Fitting a helical minibinder to MobD

The site on MobD, a protein from Acidithiobacillus ferrooxidans, poses a problem of mixed chemistry. A tryptophan, a proline and a leucine offer nonpolar surface, but they lie among hydroxyl groups and charges. A binder has to cover the former while leaving the latter either in water or with suitable partners.

The target sequence was: MAKSIYLIGGSKGGVGKSLVTMATVDYLQERGESVLLIESDTSNPDVWKAYKESTETELINLDEADGWIQLVNLCDSKPDSVVVINAAARNNKGVSAYGETLNSTLAELKRKLVTLWVINRQRDSLELLKEYMDAIPNADVHVVRNGHFGEEKKFELYNGSKLRTAVEERGGQSVTFPDMADRVSDDIYSKRMSISVALKELPIGNRAELTRWRNEAKKVLEGVIHE

The starting minibinder, 65 residues long, was: VAELRRRLDEVLEERMDALLREIEAAEDDEARRRRGGGGSAETRERLEQLFEEYQEALRALRAAQ

Structure prediction before any mutation:
């Protein structure tokens, strides 16, 4: 049976979406899964920079029709790999214009598309998610509150929204991702480290905080990743 | 066949090393421009091309193995 496709999407500003992508790759690899990592932020490819040497990667521009064709063909060619897509926030136009290429082929691919949509506390996060759900109706969508922006209860716009109701009525979950101390996340980004490299090479205090965050992230991901 | 594969790997690895040096130089240039009032679209386009060239070389290296 073909493995699932996980798309990590999110709001502008980028911070936290990349960490959710990295946590997802780390979680799958720790469970022994083969991962194909697709970076769609081709102008600022933070996750690709951290993983290109240690994980099978591709850079795919999802603002263009050819990118979506490449994505589908690549998924078809790698049925035994879990596909993880780091979606750029700016890809919304590409999703609206060309996302049907993936949406309409999921059944033939025999693959499930699971979307983890990372939000901050602002309205535009919700509008971008609605556009995604309209364009990709066959995706299983979960919402990930980025704990960097506050405790779960602080996400009042989402928590009280019709959009949350729509997500949950489709069988999706609304979860909250742990915040990582800035000292540690800054080191990971500036040194272009995967989580596994950071657990080996960062100072002992940084590794302890990273371990704490990683354990909390696993608890969240256990509920939404099913391989 | 083994000699050709070893030579291909060497060429690809040398190209990847050269591309990393170009990427570092372009990123330093972008950081400098950002301090001076903003980045350059030209520099960002150059970086995007360099990232793609690196990925192409990496893809070719993996296919040879």
């Amino acid at each position: 049976m073909a493995k699932s496709i996980y798309l990590i999407g999110g709001s502008k500003g980028g911070v936290g979406k990349s960490l959710v992508t990295m946590a997802t790759v780390d979680y799958l690899q720790e469970r022994g899964e083969s991962v194909l990592l697709i970076e769609s932020d081709t102008s600022n490819p933070d996750v690709w920079k951290a993983y290109k040497e240690s994980t099978e990667t591709e850079l795919i521009n999802l603002d263009e029709a050819d990118g979506w064709i490449q994505l589908v063909n690549l998924c078809d060619s790698k049925p035994d790999s879990v596909v993880v897509i780091n979606a750029a926030a700016r890809n919304n136009k590409g999703v609206s214009a060309y996302g049907e290429t993936l949406n309409s082929t999921l059944a033939e691919l025999k693959r499930k598309l699971v979307t983890l949509w990372v939000i901050n506390r602002q309205r535009d996060s919700l509008e971008l998610l609605k556009e995604y759900m309209d364009a990709i109706p066959n995706a299983d969508v979960h919402v990930v509150r980025n704990g960097h922006f506050g405790e779960e209860k602080k996400f009042e716009l989402y928590n009280g929204s019709k959009l949350r109701t729509a997500v949950e009525e489709r069988g999706g979950q609304s979860v909250t991702f742990p915040d990582m101390a800035d000292r540690v996340s800054d080191d990971i980004y500036s040194k272009r480290m995967s989580i596994s490299v950071a657990l080996k090479e960062l100072p002992i205090g940084n590794r302890a905080e990273l371990t704490r965050w990683r354990n909390e992230a696993k608890k969240v991901l256990e509920g939404v990743i099913h391989e | 066949v083994a000699e050709l594969r070893r030579r291909l790997d060497e060429v690809l690895e040398e190209r990847m090393d050269a591309l990393l040096r170009e990427i570092e130089a372009a990123e330093d240039d972008e950081a400098r421009r950002r301090r001076g009032g903003g980045g350059s679209a030209e520099t960002r386009e150059r970086l995007e091309q360099l990232f793609e060239e690196y990925q192409e070389a990496l893809r070719a290296l993996r296919a040879a193995q």

Nothing was measured in a laboratory, and all structures and effects on binding here are computed predictions.

At the start, the binder's second helix supplied most of the interface. Its F51 lay against target P45, W48 and K49, while its Y54, Q55 and R62 formed hydrogen bonds nearby. From the first helix, binder E27 made salt bridges to target K49 and R192.

The first design combined E24D, E48R and E52L, and was expected to be a stronger binder. In the first helix, D24 formed a salt bridge with target R192, where the glutamate had lacked a steady partner. In the second, R48 stayed against target T42 but hydrogen-bonded to S43 instead of T42. Binder L52 settled onto target L59, a nonpolar side chain that the glutamate had only grazed. Any of these changes could have helped, and all were carried forward as the working design.

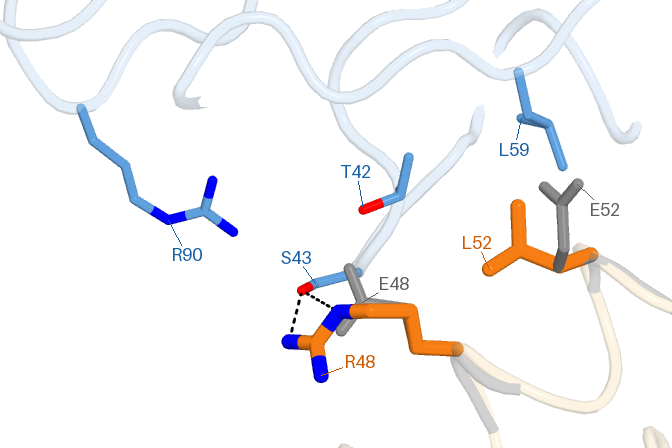
E48R and E52L are shown with target T42, S43, L59 and R90, with old side chains in gray, new ones in orange and target residues in blue. These views use one predicted model apiece and draw its polar contacts as dashes; some don't hold up in repeat predictions, and the text doesn't count them.

F51I, in the second helix, gave a slightly weaker predicted binder. The smaller, branched isoleucine kept target P45 and W48, gave up K49, and reached T42 and L59. The binder shifted, bringing its L20 and I23 onto target W48 but breaking the salt bridge from its E27 to target R192 and a hydrogen bond from its Q55 to target T57. The polar losses may have just outweighed the new packing.

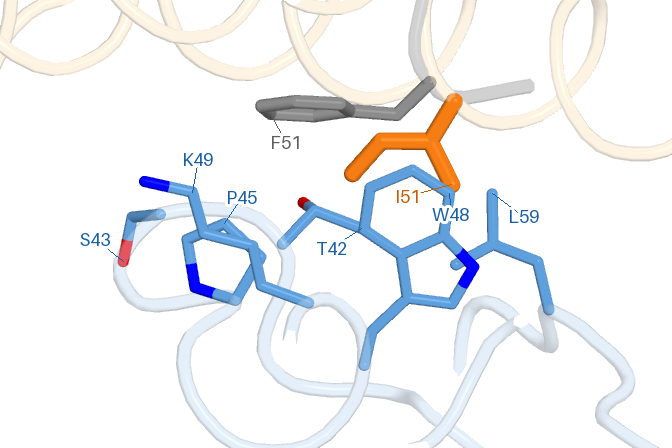
F51I is shown among target T42, P45, W48, K49 and L59.

With R59P, the binder was expected to be far weaker. The arginine had paired with target E58, and the variant could not be placed reliably on MobD. Proline removes the charge and also lacks the backbone hydrogen that a helix needs, so it may have distorted the second helix too.

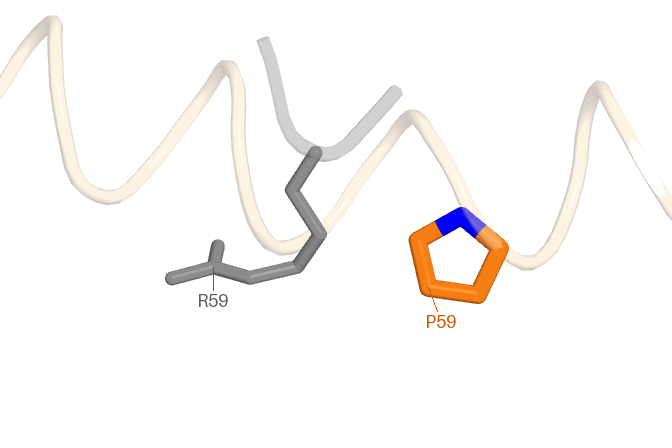
R59P is shown with the old binder overlaid on the new pose.

The next design joined D24E, R48H, L52W and Y54R, and predicted binding fell sharply. No dependable binding arrangement emerged. Binder Y54 had rested on target W48 and K52 and hydrogen-bonded to E53, so arginine there might have lost ring packing and repelled the lysine. Tryptophan might also have crowded target L59, but no single change could be blamed.

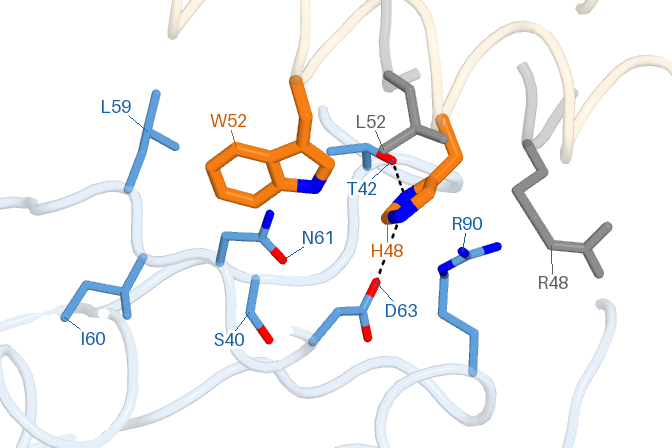
R48H and L52W are overlaid on the old side chains near target T42, L59, N61 and R90.

E27D, L52E, Q55Y and L58R together were expected to make a much weaker binder. Its position on the target was uncertain, leaving only the old contacts as clues. The changes shortened the acid that had reached target K49 and R192, replaced the glutamine bonded to target W48 and T57, and put charges where leucines had met target L59 and K52.

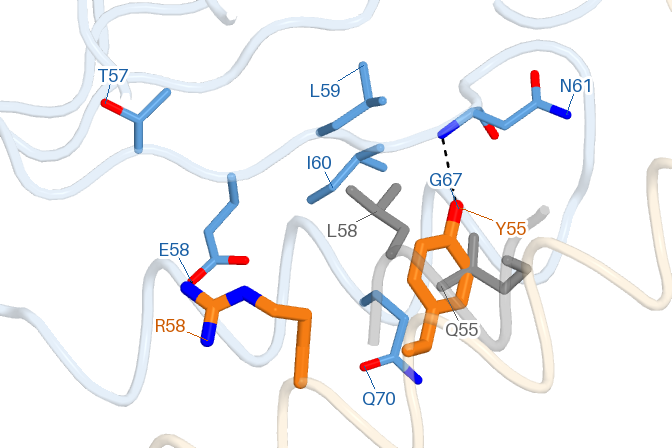
An overlay shows Q55Y and L58R with target T57, E58, L59 and I60.

Changing the second helix with R48Y, R59K and R62E weakened predicted binding. Y48 lay on target T42 and L59 without the hydrogen bond to S43, and K59 preserved the salt bridge to target E58. E62 lost the arginine's hydrogen bonds to target T57 and the backbone of K52 and T55, plausibly because a carboxylate cannot donate to carbonyl oxygens. Binder L52 and Q55 also lost contacts, so the cost may have been shared.

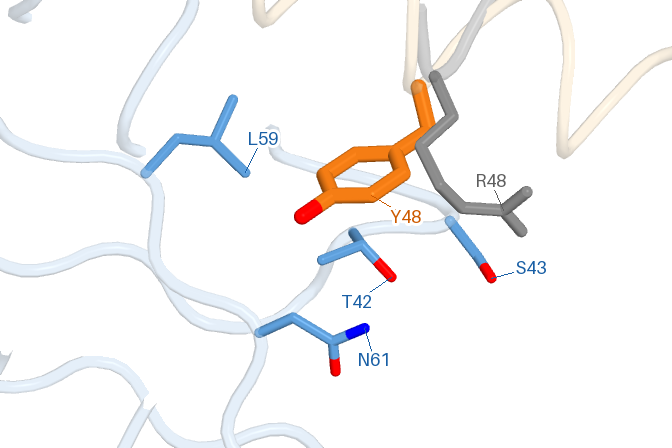
R48Y is shown beside target T42, S43, L59 and N61.

A31H left expected binding essentially unchanged. Neither alanine nor histidine at this first-helix position held a lasting contact with MobD, and the working design stayed as it was.

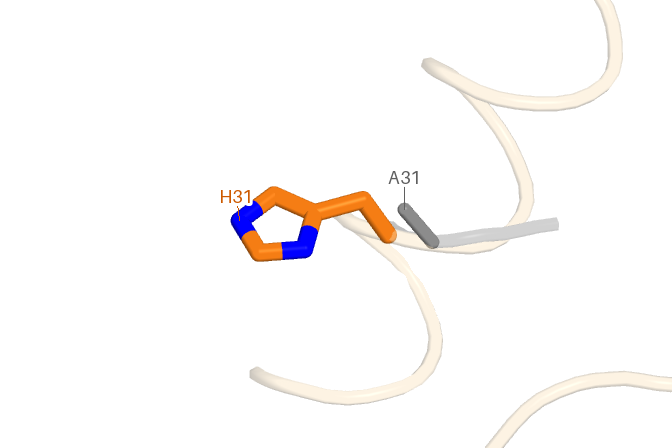
A31H is shown with no target residue near enough to draw.

A weaker binder was expected from L20E, also in the first helix. The leucine had only brushed target K52, and the glutamate formed no salt bridge with it. Elsewhere, binder D24 parted from target R192, binder L52 left target L59, and binder R44 approached the like charge of target R90. A lightly touching residue thus seemed able to influence how the whole binder sat.

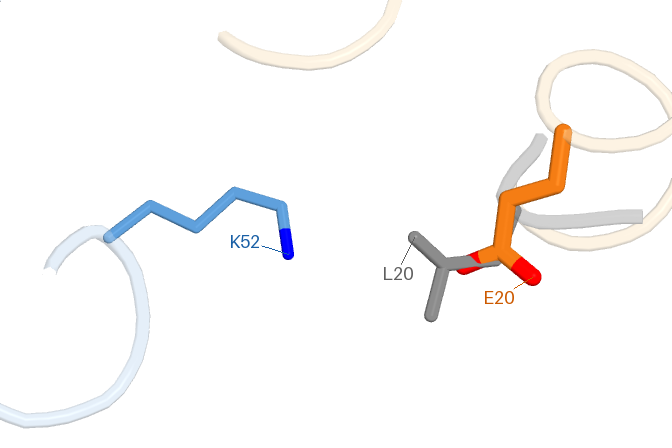
L20E is shown with target K52.

The design carrying M16F, A25E, E27D and L52E was expected to bind far more weakly. It found no convincing placement. Binder M16 and A25 had made little or no contact, whereas E27 had held salt bridges and L52 had covered target L59. E27D and L52E had now appeared together in two poor designs, which cast suspicion on them without isolating either.

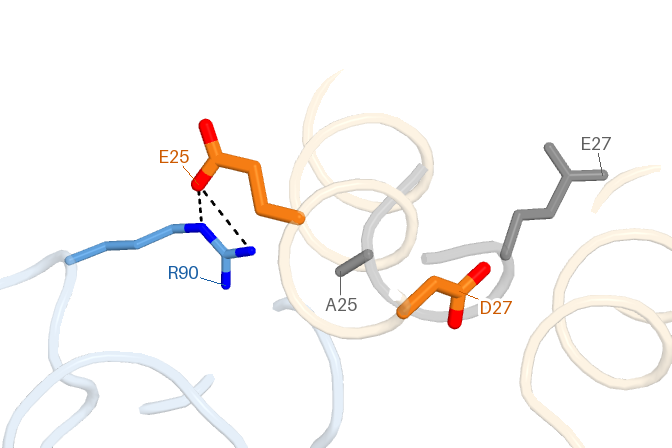
E27D and A25E appear in an overlay with target R90.

L20F made for a weaker predicted binder. The ring merely skimmed target R192, as the leucine had skimmed K52, and binder Q55 came away from target E58. These small differences did not clearly explain the result.

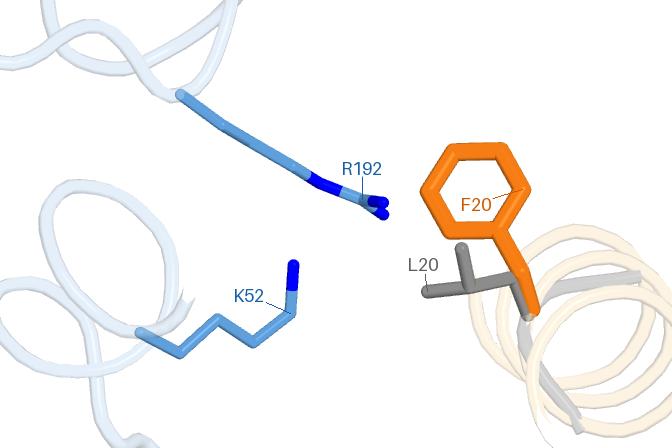
L20F is shown with target K52 and R192.

For R62N, the expectation was a much weaker binder. Asparagine can donate hydrogen bonds, but it was probably too short to reach the arginine's partners, target K52, T55 and T57. Binder Q55 also lost its hydrogen bonds to target W48 and T57. Like glutamate before it, asparagine found no steady contact, suggesting that a long donor anchored this end of the second helix.

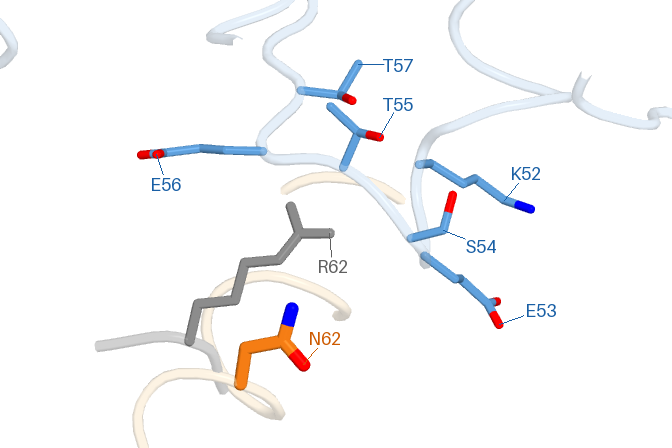
R62N is shown along the target stretch from K52 to T57.

E27Q, A31H, L47M and F51I came next, and were expected to yield a stronger binder. Q27 exchanged salt bridges for hydrogen bonds to target N44, D46 and K49, as suits an amide that can both donate and accept. M47 reached target T42 and P45, where leucine had made no lasting contact, and I51 covered target P45, W48 and L59. H31 remained unengaged. The binder shifted, laying its L20 against target W48, K52 and R192.

All four changes entered the working design. F51I had been slightly unfavorable alone, so its companions either outweighed its cost or suited the shifted position better. A small setback in isolation need not rule a change out of a combination.

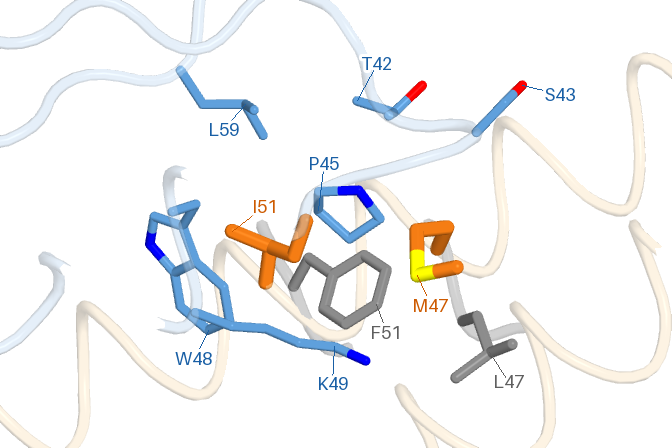
F51I and L47M are shown with target T42, P45, W48, K49 and L59.

On this new background, D24S was expected to produce a far weaker binder. The aspartate had been bridging to both target K49 and R192, and with serine no trustworthy placement remained. With binder position 27 now neutral, D24 had probably become the main counter-charge for that basic pair.

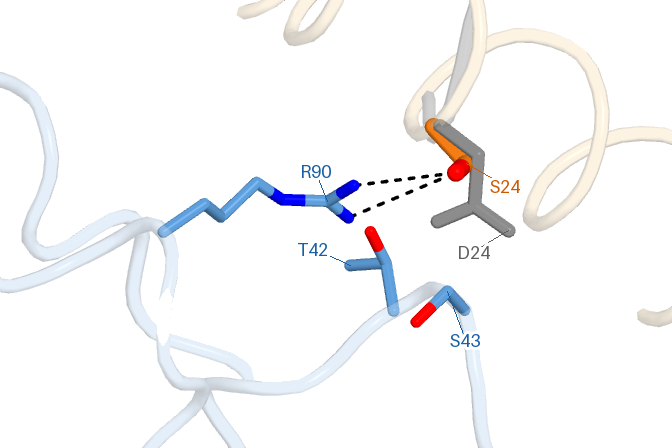
D24S appears in an overlay with target T42, S43 and R90.

I23V, in the first helix, was expected to give a slightly stronger binder. Isoleucine had touched target W48, while valine met both W48 and K49. Removing one carbon may have let the helix sit closer, and the change was kept.

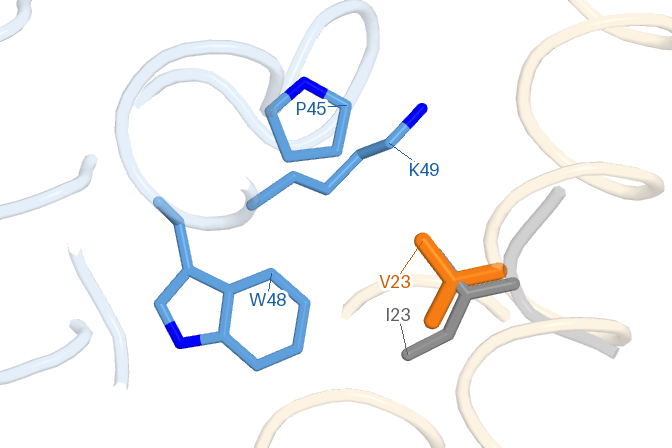
I23V is shown beside target P45, W48 and K49.

The best design overall therefore carried I23V, E24D, E27Q, A31H, L47M, E48R, F51I and E52L. It was expected to be a far stronger binder than the start, although its modelled interface was only moderately certain.

Its sequence was: VAELRRRLDEVLEERMDALLREVDAAQDDEHRRRRGGGGSAETRERMRQLILEYQEALRALRAAQ

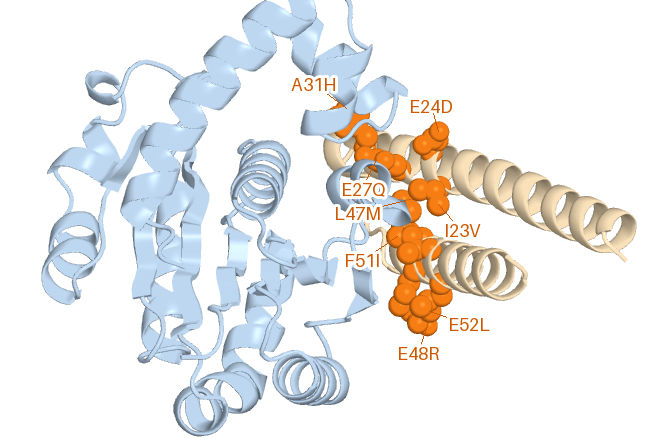
The whole final complex shows MobD in pale blue and the binder in pale orange, with side chains that differ from the start as orange spheres.

Against MobD, the predictions favored a nonpolar center, with binder L20, V23, M47, I51, L52 and the ring of Y54 covering target P45, W48 and L59. Around it they favored an aspartate at binder position 24 for target K49 and R192, amides at binder positions 27 and 55 for hydrogen bonding, and a long donor, arginine, at binder position 62 for the target backbone. Support for D24, L20 and R62 came from single changes, while that for Q27, M47, I51 and L52 came only from combinations. In the binder, the predictions argued against removing the charge at 24, placing a short or acidic side chain at 62, using glutamate or phenylalanine at 20, and putting proline at 59 in the second helix.